The target was phosphoglycolate phosphatase from Eubacteriales. Its site was a mostly helical surface with adjoining loops, and the binder was a 94-residue minibinder.

Target sequence: MSKKGIIFDLDGTLWNASTQVVPAWNIVLNRHSELDKQITINDMKGFMGKTINVIAEIMFPEMDLEKSVEILKECCNEEQRYLRKHGGILYPKLNETLKLLSENYSLYIVSNCQDGYVQAFLDYHKLWSYFKDIEMSGRTGKSKGENIKIIIERNKLNESVYVGDTNGDLEGANYAGIPFIYAEYGFGQLDNMKYSINNIFDINRIVGSIL

Starting binder: QIPITIEYDPKKGVVRLTIGGFSQTADINNREGIEVLIFFIRFMLEDPEEAERLFRRVLETTGMPGEAAEEAMALFKERLAALLEHEAELAAAQ

Binder helix 1 lay across target Thr19, Gln20 and Pro23, strand 3 ran beside target Asn26, Ile27 and Asn30, and helix 3 reached target Lys85, Tyr124 and Lys126. All structures and outcomes here were predicted by computer, and none was measured. Each round added substitutions to the reference, meaning the best design so far.

## Round 1

Glu32→Tyr, Glu46→Trp and His86→Asp ranked far lower than the starting design. Binder Glu32 had formed a salt bridge with target Lys45, binder His86 had rested against target Tyr124, and loop residue Glu46 had been peripheral. Losing the charge pair or the ring contact may have mattered, but the variant could not be placed reliably.

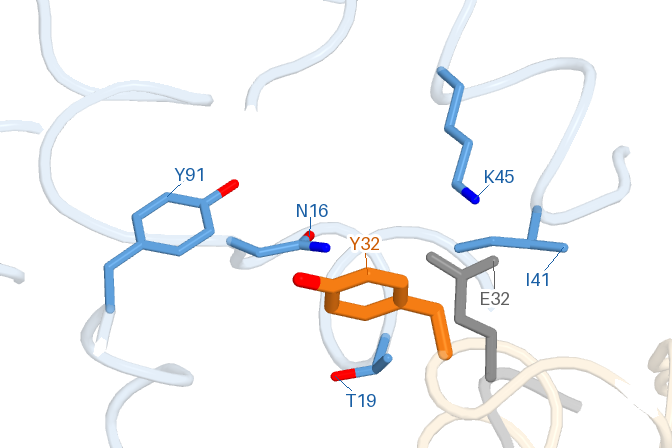
Glu32→Tyr, with the old side chain gray, the new one orange, and target residues including Thr19, Ile41 and Lys45 blue. Here and below, any dashes link polar atoms that lie close in one sampled model; the text counts only contacts that most of the models share.

## Round 2

Phe22→Leu, Ser23→Gln and Phe43→Asp came out ahead in the prediction and became the reference. On helix 1, Phe43 had lain among target Pro23, Ile27, Tyr82 and their neighbours. Asp43 formed salt bridges with target Arg81 and Lys85 and a hydrogen bond to target His86, so an acid seemed to suit this basic patch despite the target's nearby Glu78. On strand 3, Leu22 retained only target Ile27, while Gln23 gained a backbone hydrogen bond to target Asn30. No substitution was tested alone.

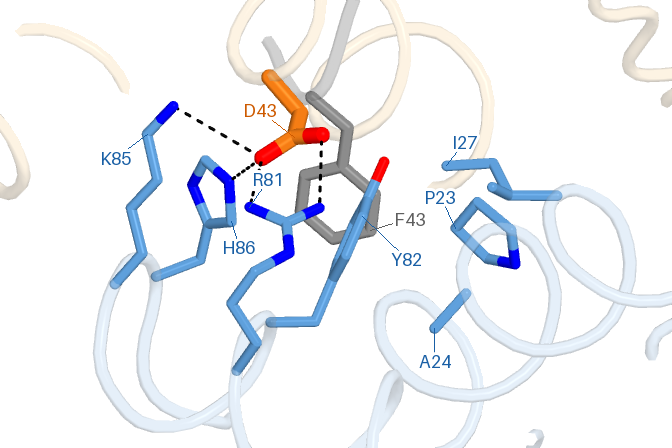
Phe43→Asp with target Arg81, Tyr82, Lys85 and His86.

## Round 3

With Val36→Lys and His86→Tyr, the design fell far behind, and its placement was uncertain. Val36 on helix 1 had nestled among target Thr19, Val22, Pro23 and Ile41, a largely nonpolar patch probably ill suited to a long, charged lysine. Tyrosine may also have disturbed the hydrogen bond from binder His86 to the backbone of target Arg84.

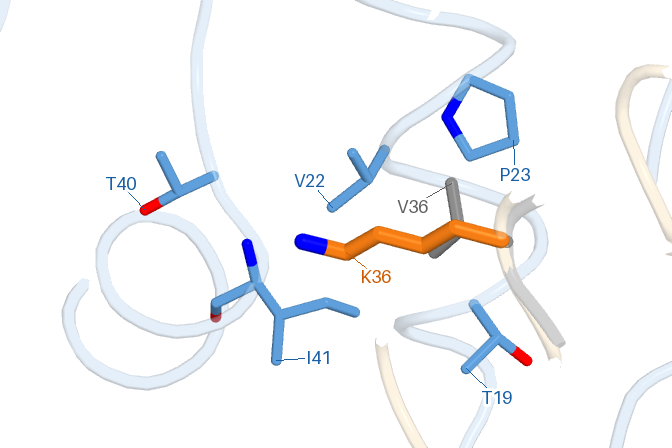
Val36→Lys laid onto the earlier pose, with target Thr19, Val22, Pro23 and Ile41.

## Round 4

Gln24→Leu and Glu35→Arg ranked far lower. On strand 3, Leu24 still met target Pro23 but lacked the amide that had hydrogen-bonded to target Asn26. On helix 1, Arg35 kept target Thr19 and reached Ile89, which binder Arg79 no longer contacted. Either change could have been costly.

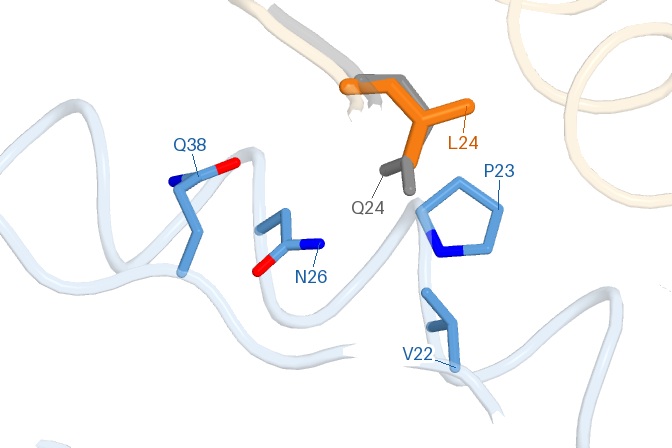
Gln24→Leu beside target Pro23 and Asn26.

## Round 5

The prediction put Glu32→Ser with Phe39→Leu far behind the reference. Both shortened side chains on helix 1. Serine could not reproduce the Glu32 salt bridge to target Lys45, and leucine offered less surface than the ring that had covered target Thr19, Gln20 and His86. No dependable complex emerged to show which loss mattered.

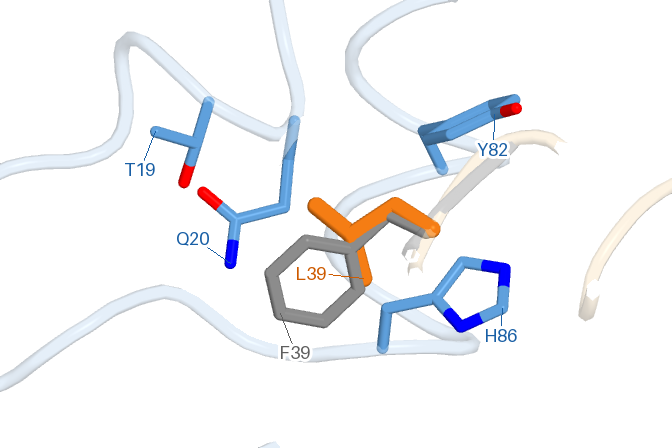
Phe39→Leu laid onto the earlier pose, with target Thr19, Gln20 and His86.

## Round 6

Leu22→Lys and Arg42→Phe also ranked far lower. Binder Lys22 gave up the nonpolar contact with target Ile27 and only grazed Asn30. Phe42 on helix 1 settled against target His86, while binder Asp43 exchanged its hydrogen bond to that histidine for one to target Tyr82. Uncovering Ile27 was one plausible cost.

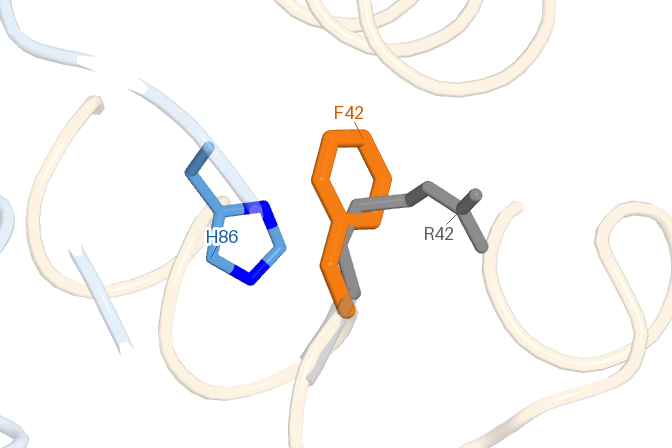
Arg42→Phe beside target His86.

## Round 7

Combining Leu22→His, Glu35→Leu and Leu83→His left the design far behind, without a reliable binding arrangement. Binder Leu22 had contacted target Ile27, Glu35 had met target Thr19, and Leu83 on helix 3 had leaned on target Lys85 and His86. The more polar histidines may have been poor replacements for those leucines.

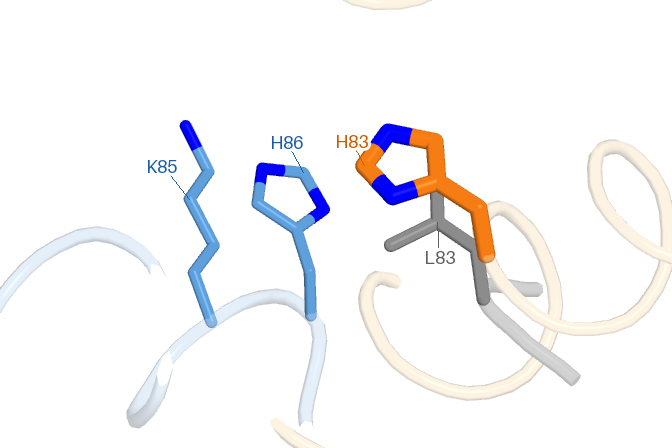
Leu83→His with target Lys85 and His86.

## Round 8

Arg79→Gly, Ala82→Leu and Leu83→Ile, all on helix 3, ranked far lower. Glycine removed the side chain that had reached target Ile89, leucine added bulk near target Tyr124, and isoleucine altered the shape facing target Lys85 and His86. Glycine and β-branched residues can also weaken helices, though the modelled complex was too uncertain to identify a cause.

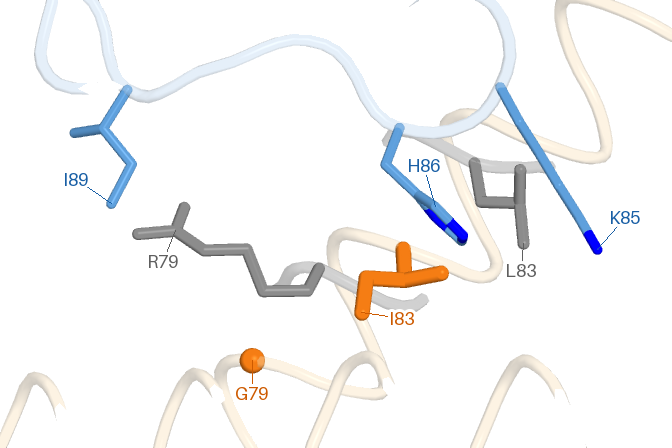
Leu83→Ile and Arg79→Gly with target Lys85, His86 and Ile89.

## Round 9

Gln23→Ser, Glu35→Leu and Ala82→Glu ranked higher, and all were carried forward. Binder Ser23 preserved the backbone hydrogen bond to target Asn30, Leu35 took over the contact with target Thr19, and Glu82 stayed at the fringe near target Tyr124. Binder Arg79 loosened from target Ile89. These contacts did not explain the gain.

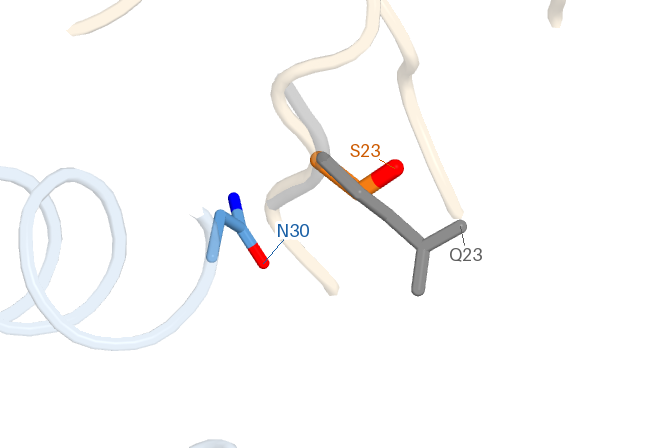
Gln23→Ser beside target Asn30.

## Round 10

Arg79→Phe, Leu83→Glu and His86→Trp came out about level, so the reference stood. On helix 3, Phe79 met target Ile89, Glu83 hydrogen-bonded to target His86, and Trp86 kept the bond to the target's Arg84 backbone while contacting Asp123 and Tyr124. Binder Arg42 lost target His86, and binder Asp43 lost its backbone hydrogen bond to target Lys85, perhaps offsetting the gains.

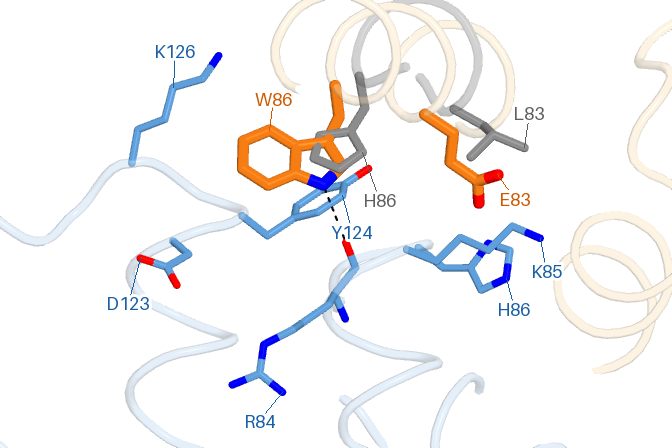
His86→Trp and Leu83→Glu with target Arg84, His86, Asp123 and Tyr124.

## Round 11

The variant with Glu32→Asp and Leu35→Phe ranked lower. Binder Asp32 retained the salt bridge to target Lys45 but lost the hydrogen bond to target Asn16, consistent with its shorter reach. Binder Phe35 touched target Ile89 as well as Thr19. The shorter acid, the bulkier ring or both could have been responsible.

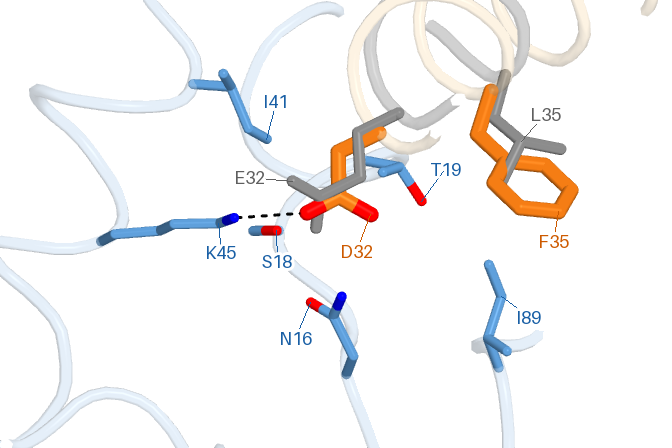
Glu32→Asp and Leu35→Phe with target Asn16, Thr19, Lys45 and Ile89.

## Round 12

Leu22→Tyr and Arg42→Leu came out ahead and gave a new reference. Binder Tyr22 extended from target Ile27 to Asn30 and Arg31, recovering the surface the original phenylalanine had covered. Binder Leu42 gave up arginine's hydrogen bond to target His86, while binder Asp43 gained one to target Tyr82. Binder Phe40 and Leu83 also picked up target Pro23 and His86, respectively. The broader ring plausibly helped, although its effect was not isolated.

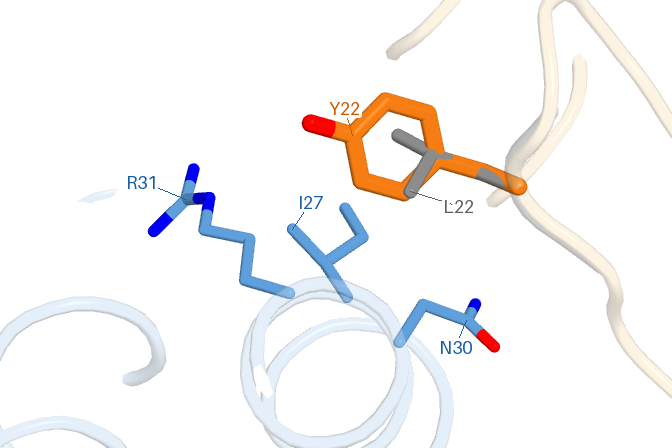
Leu22→Tyr with target Ile27, Asn30 and Arg31.

## Round 13

Leu35→Asp, Val36→Leu and Leu42→Val left the ranking essentially unchanged and were not kept. Binder Asp35 still met target Thr19, Leu36 held target Val22, Pro23 and Ile41 while losing Thr19, and Val42 remained marginal. This suggested that position 35 did not require a hydrophobic residue and that position 36 could accept a slightly larger one.

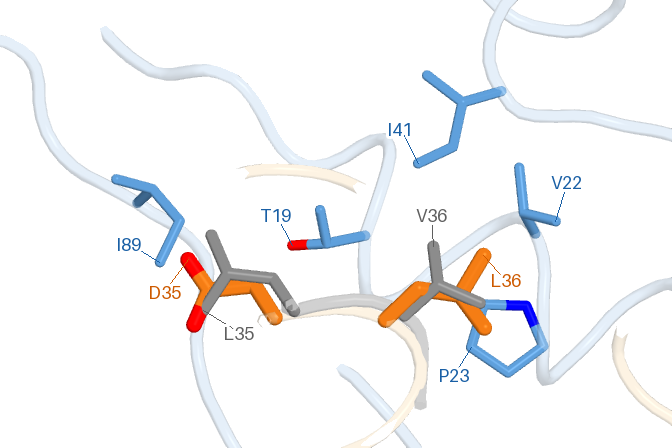
Val36→Leu and Leu35→Asp with target Thr19, Val22, Pro23 and Ile41.

## Round 14

Phe39→Glu, Arg79→Ile and His86→Asp came out far behind, with no trustworthy placement. Binder Phe39 had spanned target Thr19, Gln20, His86 and Ile89, and binder His86 had engaged target Arg84, Lys85 and Tyr124. Replacing these rings with acids seemed a likelier cause than changing binder Arg79, which had only brushed target Ile89.

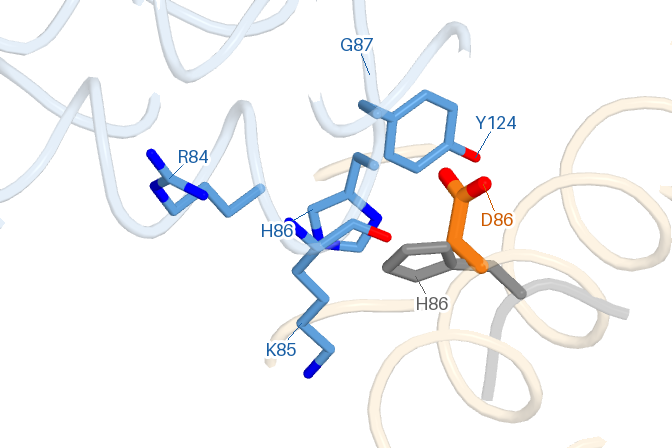
Binder His86→Asp laid onto the earlier pose, with target Arg84, Lys85 and Tyr124.

## Round 15

Phe39→Tyr, Leu42→Phe and Arg79→His ranked far lower. Binder Tyr39 lost target Ile89, Phe42 stayed peripheral, and His79 made no lasting contact. Binder Val36 also lost target Pro23, and binder Asp43 disengaged from target His86. The added hydroxyl or extra bulk may have shifted how helix 1 sat.

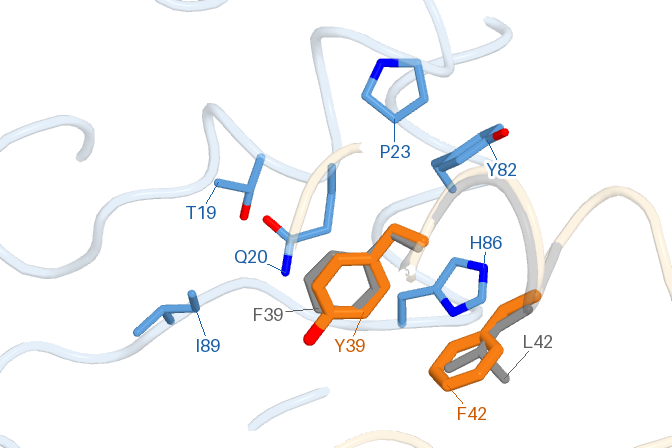
Phe39→Tyr and Leu42→Phe with target Thr19, Gln20, His86 and Ile89.

## The resulting design

The round 12 design was the best overall and ranked far higher than the start, with a confidently predicted interface. It carried Phe22→Tyr, Glu35→Leu, Arg42→Leu, Phe43→Asp and Ala82→Glu, with position 23 back at serine.

Final binder: QIPITIEYDPKKGVVRLTIGGYSQTADINNREGILVLIFFILDMLEDPEEAERLFRRVLETTGMPGEAAEEAMALFKERLAELLEHEAELAAAQ

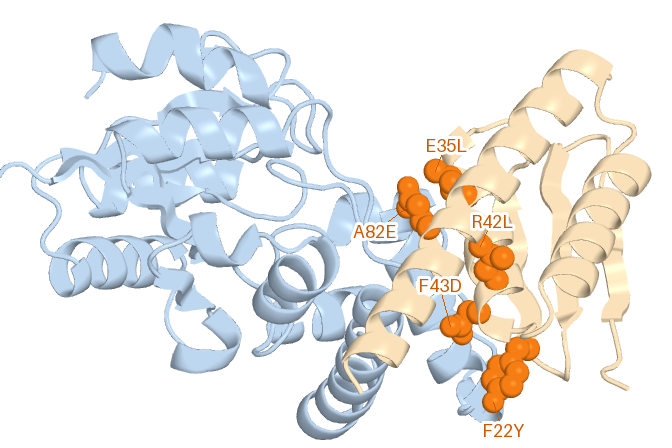
The final complex, with the target pale blue, the binder pale orange and side chains differing from the start as orange spheres.

## What the predictions favored

On binder helix 1, the predictions favored a nonpolar centre flanked by acids. Glu32 reached both target Asn16 and Lys45, and Asp43 paired with target Arg81 and Lys85. Between them, valine or leucine at 36 fitted the target's Val22, Pro23 and Ile41 patch, and Phe39 stretched from target Thr19 to Ile89. Binder positions 35 and 42 were more permissive, although every variant with phenylalanine at either ranked lower.

On strand 3, the preferred design had an aromatic residue at 22 over target Ile27 and a hydrogen-bonding Gln24 facing target Asn26. On helix 3, it kept Leu83 against target Lys85, Glu89 paired with target Lys126, and a ring at 86 able to donate a hydrogen bond to the target's Arg84 backbone, which histidine and tryptophan both did.

The binder changes to avoid were lysine or histidine at 22, leucine at 24, replacement of Glu32 or Phe39, lysine at 36, and aspartate or tyrosine at 86. Each was tried alongside other substitutions, so these cautions were inferences from combined changes.